Interviewer: The target is a CorA family divalent cation transporter from Pseudomonadota.

Target sequence: MTIIAAYYYNEGKRVREIRLDEHVELNENRSGFCWIALSEPTADELSAIQTTYNLHPLAIDNAMHPLCPPKLEVYNDELYVVAQTAELVGDRISYGKRAIFTGHNHLITVRHGNAGALGKLREQLEA

Starting minibinder: GPKPRRTVDLPIVFRDDDDDDDAVDELLEAILDAWKEIFKDMDEETYENRRKGYFPILKEFLEDN

Backbone model:
Amino acid sequence: MTIIAAYYYNEGKRVREIRLDEHVELNENRSGFCWIALSEPTADELSAIQTTYNLHPLAIDNAMHPLCPPKLEVYNDELYVVAQTAELVGDRISYGKRAIFTGHNHLITVRHGNAGALGKLREQLEA
Amino acid sequence: GPKPRRTVDLPIVFRDDDDDDDAVDELLEAILDAWKEIFKDMDEETYENRRKGYFPILKEFLEDN
Repeated sequence: MTIIAAYYYNEGKRVREIRLDEHVELNENRSGFCWIALSEPTADELSAIQTTYNLHPLAIDNAMHPLCPPKLEVYNDELYVVAQTAELVGDRISYGKRAIFTGHNHLITVRHGNAGALGKLREQLEA
Repeated sequence: GPKPRRTVDLPIVFRDDDDDDDAVDELLEAILDAWKEIFKDMDEETYENRRKGYFPILKEFLEDN
């Protein structure tokens, strides 16, 4: 599943759910933003989001690299963050990667990699 | 080609001890600092409403397994 949620927020509050193909008017005179939450997006899906929200190509390229170091970067008026998480599950370390793209009127959150112990347990129960 | 205006290296967030909240807080503070630069021309009320919307989403996103 590649999209978890999409919402319109205004004045700091969630107003309603949106579709990705829904045209939400976002301009400098509005305090609203769209939040798009993605899990395990494909390159094509990330490219579609890049086009829709005019995301910087270098940030997208970095988000798709499996070994991108954790960092925060500013491109013009947009913020890109890659966070790497590590969790001890039993005797093993489980790694995750999270990316954040924010600008004046959008917030895009992306999860990559294993969902940790919960992901493995879920696969075992479904087998 | 295009270069970022600002780059900040970040720590890895470890979730197997009591210090994971500190690493998430450090990351959130770096984001807030960057927002001050990005949104510097935004009036204070609009910025605060944007922050009130973004911050809880990011905090949960970064703290959630």

All structures and effects on binding described here are computed, not measured.

Round 1 makes R5K+T46V in the binder. What happens?

Designer: The ranking hardly moves. On the binder's strand, lysine keeps arginine's backbone pairing with target Val74 but loses its hydrogen bond to Asn76, which seems dispensable. Position 46, in the second helix, only grazes target Ser31 either way.

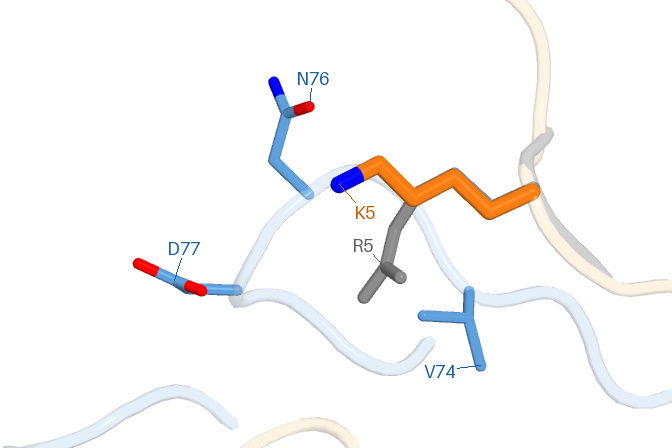
R5K beside target Val74, Asn76 and Asp77, with the old side chain gray, the new one orange and target residues blue. Only one of the repeated predictions is pictured each time, with dashes for its possible hydrogen bonds; the description keeps to bonds found in a majority of the models.

Interviewer: And P4I+A34V in round 2?

Designer: The pair is predicted to be tolerated, without gain. Loop residue Pro4 rests against target Glu73 and Tyr75, whereas isoleucine keeps only Tyr75. In the first helix, Val34 meets target Leu72 and Leu79 just as alanine does.

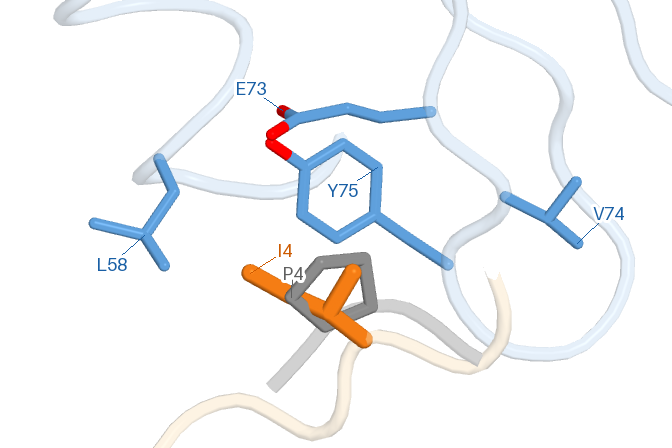
P4I with target Glu73, Val74 and Tyr75.

Interviewer: What about R5V+A34V in round 3?

Designer: Computed binding stays level. Val34 touches the same leucines, while Val5 lets go of target Asn76 but still pairs with Val74. That suggests the backbone matters more than the side chain at position 5.

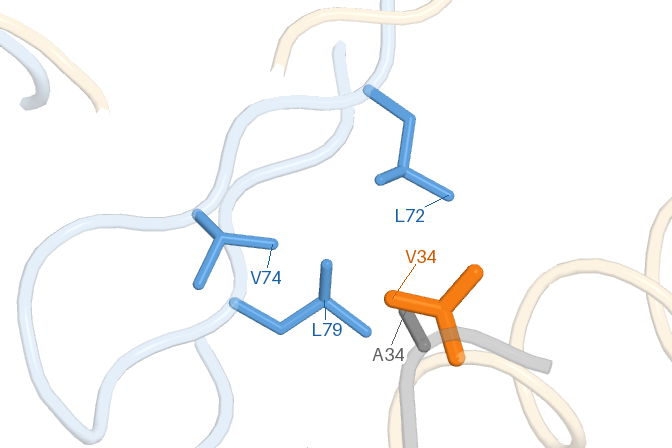
A34V with target Leu72, Val74 and Leu79.

Interviewer: Round 4 brings I57L+L58D.

Designer: It ranks far lower, with no reliable placement of the binder. In the second helix, the original Ile57 lies against target Tyr9, Phe33, Trp35 and Leu107, and Leu58 against target Ile100 and Leu107. Burying a charged aspartate on this greasy surface is the likelier problem, though neither mutation is isolated.

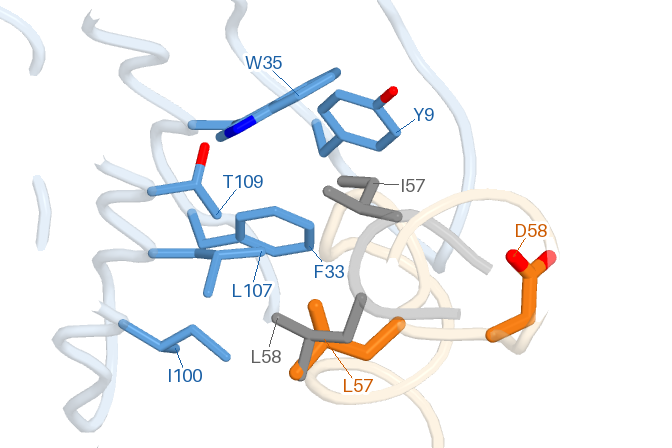
I57L+L58D laid onto the earlier design's pose, with target Tyr9, Phe33, Trp35, Ile100 and Leu107.

Interviewer: How does D16S+N65S fare in round 5?

Designer: It ranks about the same. Loop position 16 has no lasting contact before or after. At the binder's tail, serine replaces a loosely placed asparagine and hydrogen-bonds to target Arg98 and Gly116, to no evident benefit.

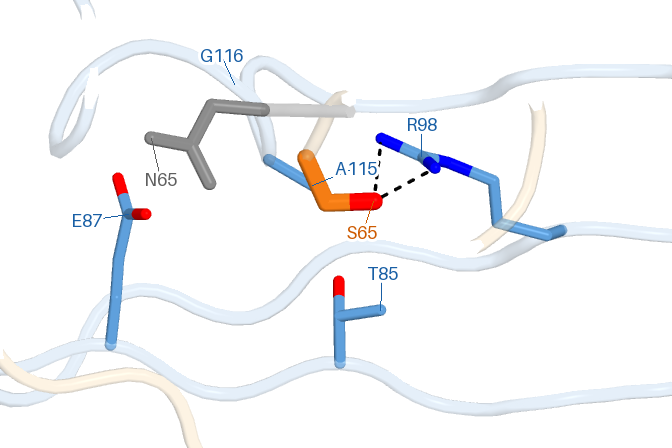
N65S with target Glu87, Arg98 and Gly116.

Interviewer: Round 6 is V8A+G53L.

Designer: Computed binding goes down. Strand residue Val8 has both backbone pairing and packing with target Leu72; alanine loses both, and binder Leu10 loses its backbone bond to target Pro70. In the second helix, Leu53 reaches target Tyr9, Gly12 and Phe33, which glycine only skims. The loosened strand may outweigh that new packing.

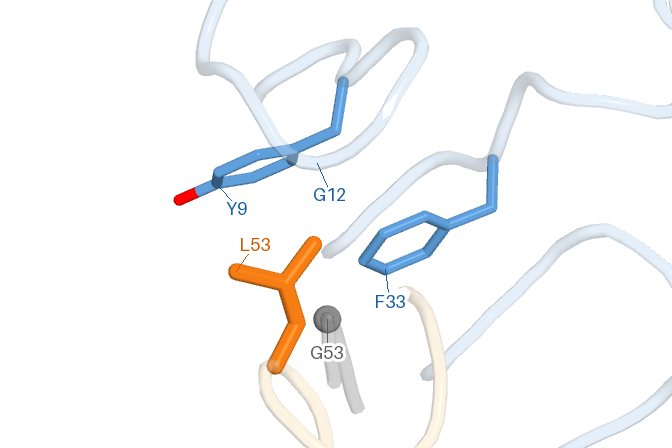
G53L with target Tyr9, Gly12 and Phe33.

Interviewer: What comes of R15Y+R50W in round 7?

Designer: Predicted affinity is essentially unchanged. In the loop after the strand, Tyr15 replaces a positive charge near target Arg98 with a hydrogen bond to it. In the second helix, Trp50 gives up arginine's bonds to the target backbone at Arg30 and His104, lying against Phe33, Gly103 and His104. Gains and losses may cancel.

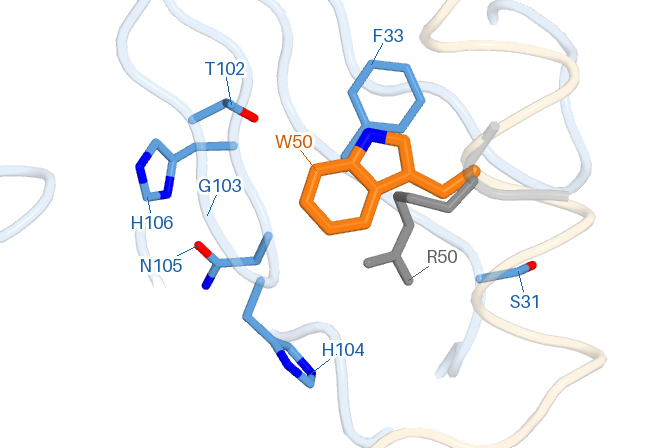
R50W with target Ser31, Phe33, Gly103 and His104.

Interviewer: And round 8, D9E+I31W?

Designer: They are predicted to be tolerated, so the start remains the best design so far. Either acid at strand position 9 only brushes the target. In the first helix, Trp31 keeps target Leu79, loses Val81 and hydrogen-bonds to Thr102, while binder Trp35 loses its own bond to that threonine.

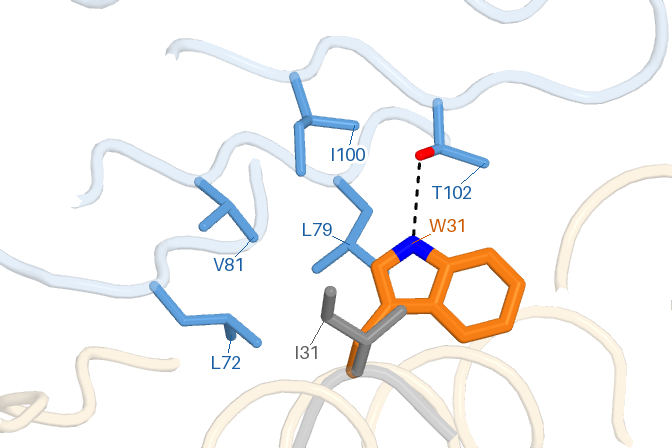
I31W with target Leu79, Val81 and Thr102.

Interviewer: Round 9 combines R5K+V13I.

Designer: Predicted affinity rises, and both mutations are carried forward. Lys5 now forms a salt bridge with target Asp77. In the loop, Ile13 keeps valine's backbone bonds to target Gln84 and Ala86, and its extra carbon may fit better against Thr85. R5K brings no gain alongside T46V, which hints at Ile13 or the combination.

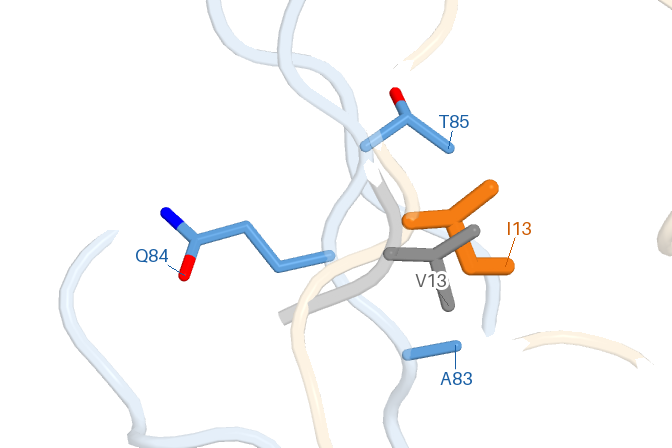
V13I with target Ala83, Gln84 and Thr85.

Interviewer: What does L10Y+L58F do in round 10?

Designer: It is predicted to destabilize the complex severely. Leu10, just past the strand, bonds to the backbone of target Pro70 and nestles against Pro70, Lys71 and Leu72; tyrosine scarcely makes contact. Phe58 keeps leucine's partners and adds target Thr102, so a poor fit of the tyrosine ring seems the likelier cause.

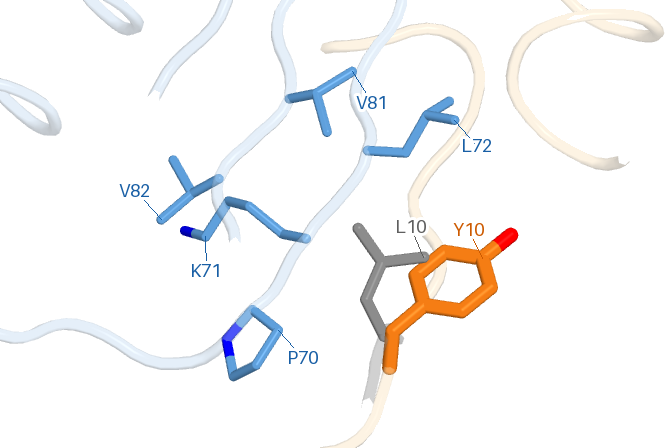
L10Y with target Pro70, Lys71 and Leu72.

Interviewer: Round 11 tries I12V+N65F.

Designer: Computed binding holds steady. The smaller Val12 still touches target Gln84 from the loop. Phe65 settles against target Thr85, Glu87 and Asn114, where asparagine has little contact, but extra contact at the tail again brings no clear advantage.

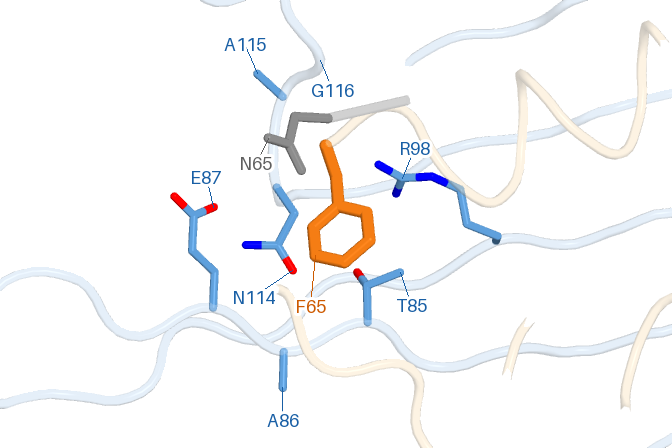
N65F with target Thr85, Glu87 and Asn114.

Interviewer: How about D16K+A30P in round 12?

Designer: That is predicted to be damaging. In the best design so far, Asp16 touches target Glu87 and bonds to the backbone of Leu88; lysine does neither, despite a charge that should suit glutamate. Position 30 only grazes target Leu72 either way, but proline lacks a backbone NH and may distort the first helix.

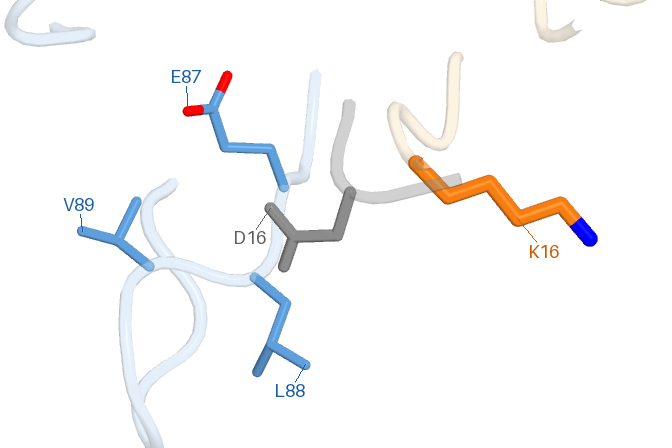
D16K with target Glu87, Leu88 and Val89.

Interviewer: And P4L+D16G in round 13?

Designer: The ranking is much the same. Leu4 keeps proline's contacts with target Glu73 and Tyr75. Gly16 sheds aspartate's contacts at no apparent cost, so their loss alone probably does not explain round 12.

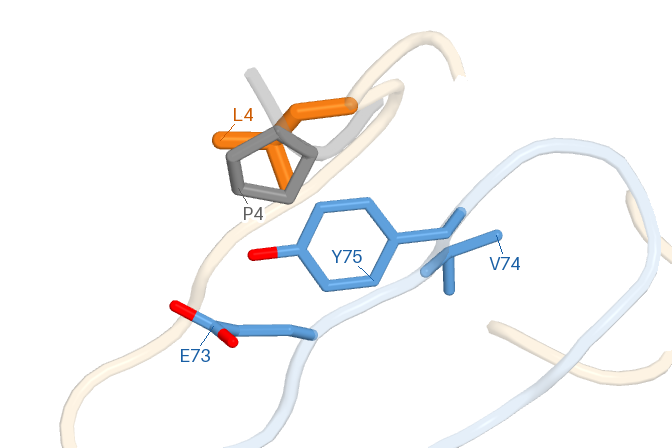
P4L with target Glu73, Val74 and Tyr75.

Interviewer: Round 14 pairs R15Q+N65S.

Designer: Predicted affinity neither rises nor falls appreciably. Gln15 removes the like charge near target Arg98 and keeps the backbone pairing with Ala86, as tyrosine does. Ser65 adds a backbone hydrogen bond to target Arg111. The charge repulsion appears to matter little.

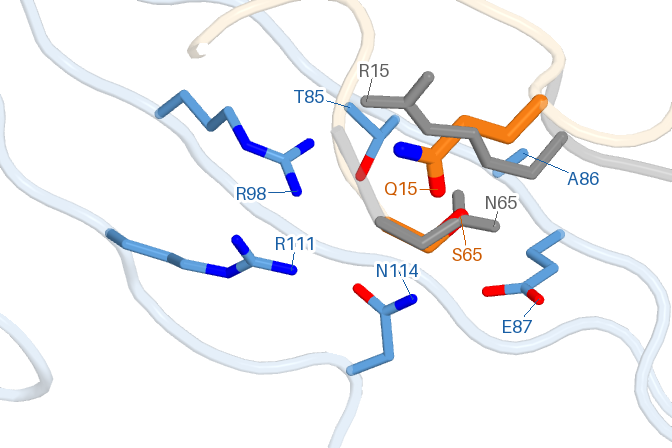
R15Q+N65S with target Ala86, Glu87, Arg98 and Arg111.

Interviewer: What happens with K3G+D9P in round 15?

Designer: It ranks higher and becomes the best design so far. Loop position 3 and strand position 9 stay at the fringe of the interface, so their own contacts do not explain it. Nearby, binder Thr7 gains packing on target Lys71 and a hydrogen bond to Glu73, although binder Lys5 loses its salt bridge. Proline might hold the strand in a suitable shape, but glycine could also contribute.

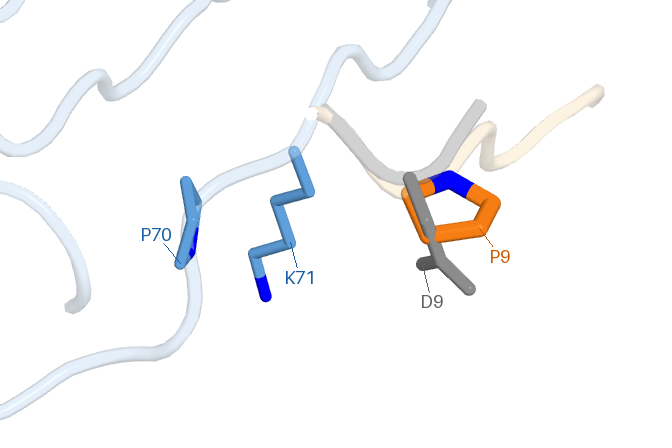
D9P with target Pro70 and Lys71.

Interviewer: Round 16 is K52R+I57K.

Designer: These second-helix mutations are predicted to be tolerated but are not kept. Arg52 loses a marginal contact with target Gly12. Lys57 loses target Phe33 yet retains Tyr9, Trp35 and Leu107, perhaps because its long carbon chain can pack while the charge reaches water.

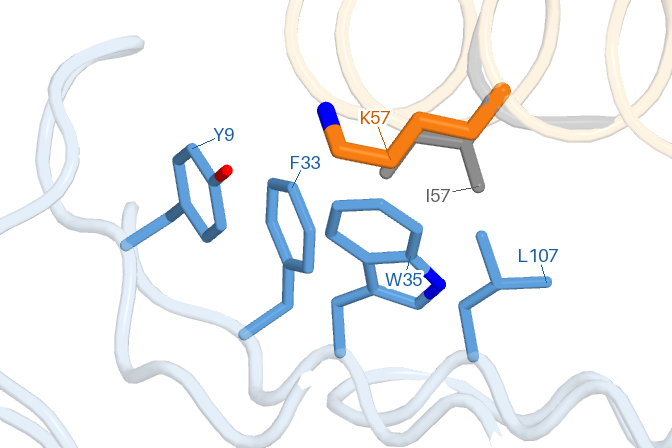
I57K with target Tyr9, Phe33, Trp35 and Leu107.

Interviewer: And E37D+F39M in round 17?

Designer: Computed binding goes down. In the first helix, Phe39 covers target Gly103 and His104, whereas methionine keeps only His104. Asp37 loses glutamate's faint contact with target Val74. Losing the flat ring could be responsible, as could aspartate's weaker tendency to form a helix.

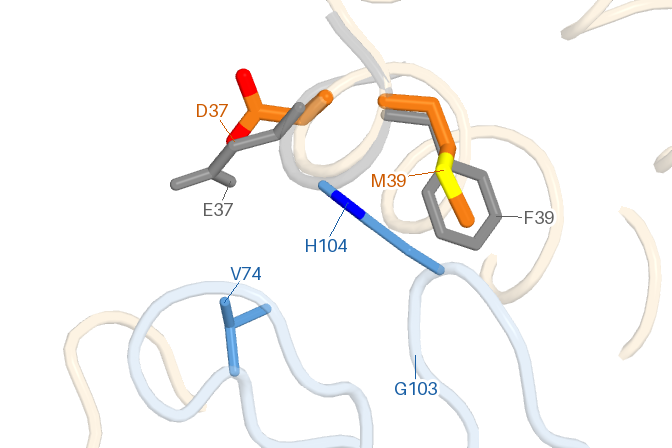
E37D+F39M with target Val74, Gly103 and His104.

Interviewer: What does P11W+N49K give in round 18?

Designer: Predicted affinity falls sharply. Loop residue Pro11 hardly meets the target, while tryptophan presses against target Lys71 and Leu72 and pairs with the backbone of Gln84. However, binder Lys5 and Arg6 lose their backbone bonds to target Val74, suggesting that the bulky ring displaces the strand. In the second helix, Lys49 keeps asparagine's contact with target Glu11 and adds a backbone bond to Gly12.

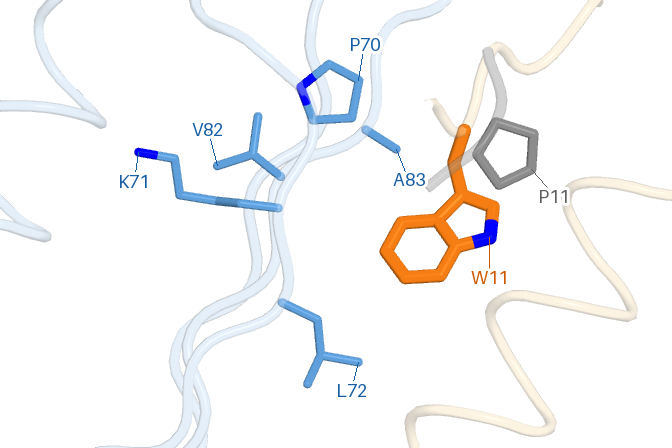
P11W with target Pro70, Lys71 and Leu72.

Interviewer: Which design is best overall?

Designer: The one carrying K3G+R5K+D9P+V13I. It ranks far higher than the start, and its interface is predicted with confidence.

Its sequence: GPGPKRTVPLPIIFRDDDDDDDAVDELLEAILDAWKEIFKDMDEETYENRRKGYFPILKEFLEDN

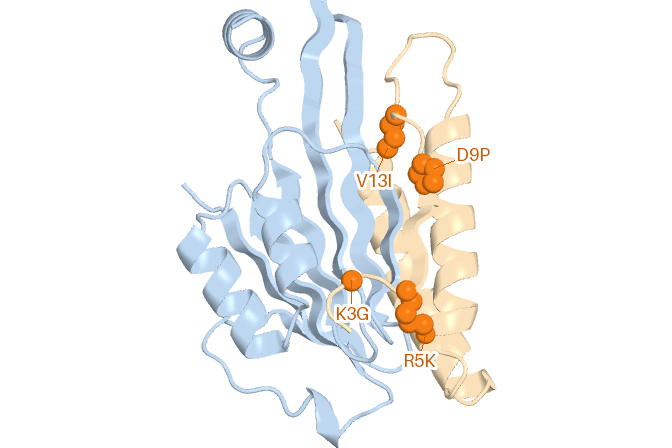
The final complex, with the target pale blue, the binder pale orange and side chains that differ from the start as orange spheres.

Interviewer: So what does this target want from a binder?

Designer: The predictions favor an extended segment whose backbone pairs with the target: binder positions 5 and 6 with Val74, 8 with Leu72, 10 with Pro70, and 13 and 15 with the Gln84 to Ala86 stretch. Aliphatic side chains suit positions 8, 10 and 13, while 4, 5, 15 and the tail accept variety.

They also favor nonpolar helix faces. Binder Ile31, Ala34 and Ile38 surround target Leu79, and an aromatic ring at 39 covers target Gly103 and His104. Binder Tyr54, Ile57, Leu58 and Phe61 span the target patch around Phe33, Ile100 and Leu107.

Because the mutations come in pairs, the warnings are inferences: avoid shrinking position 8, large rings at 10 or 11, proline in the first helix and aspartate at 58. Added contacts do not appear to compensate for disturbed backbone pairing.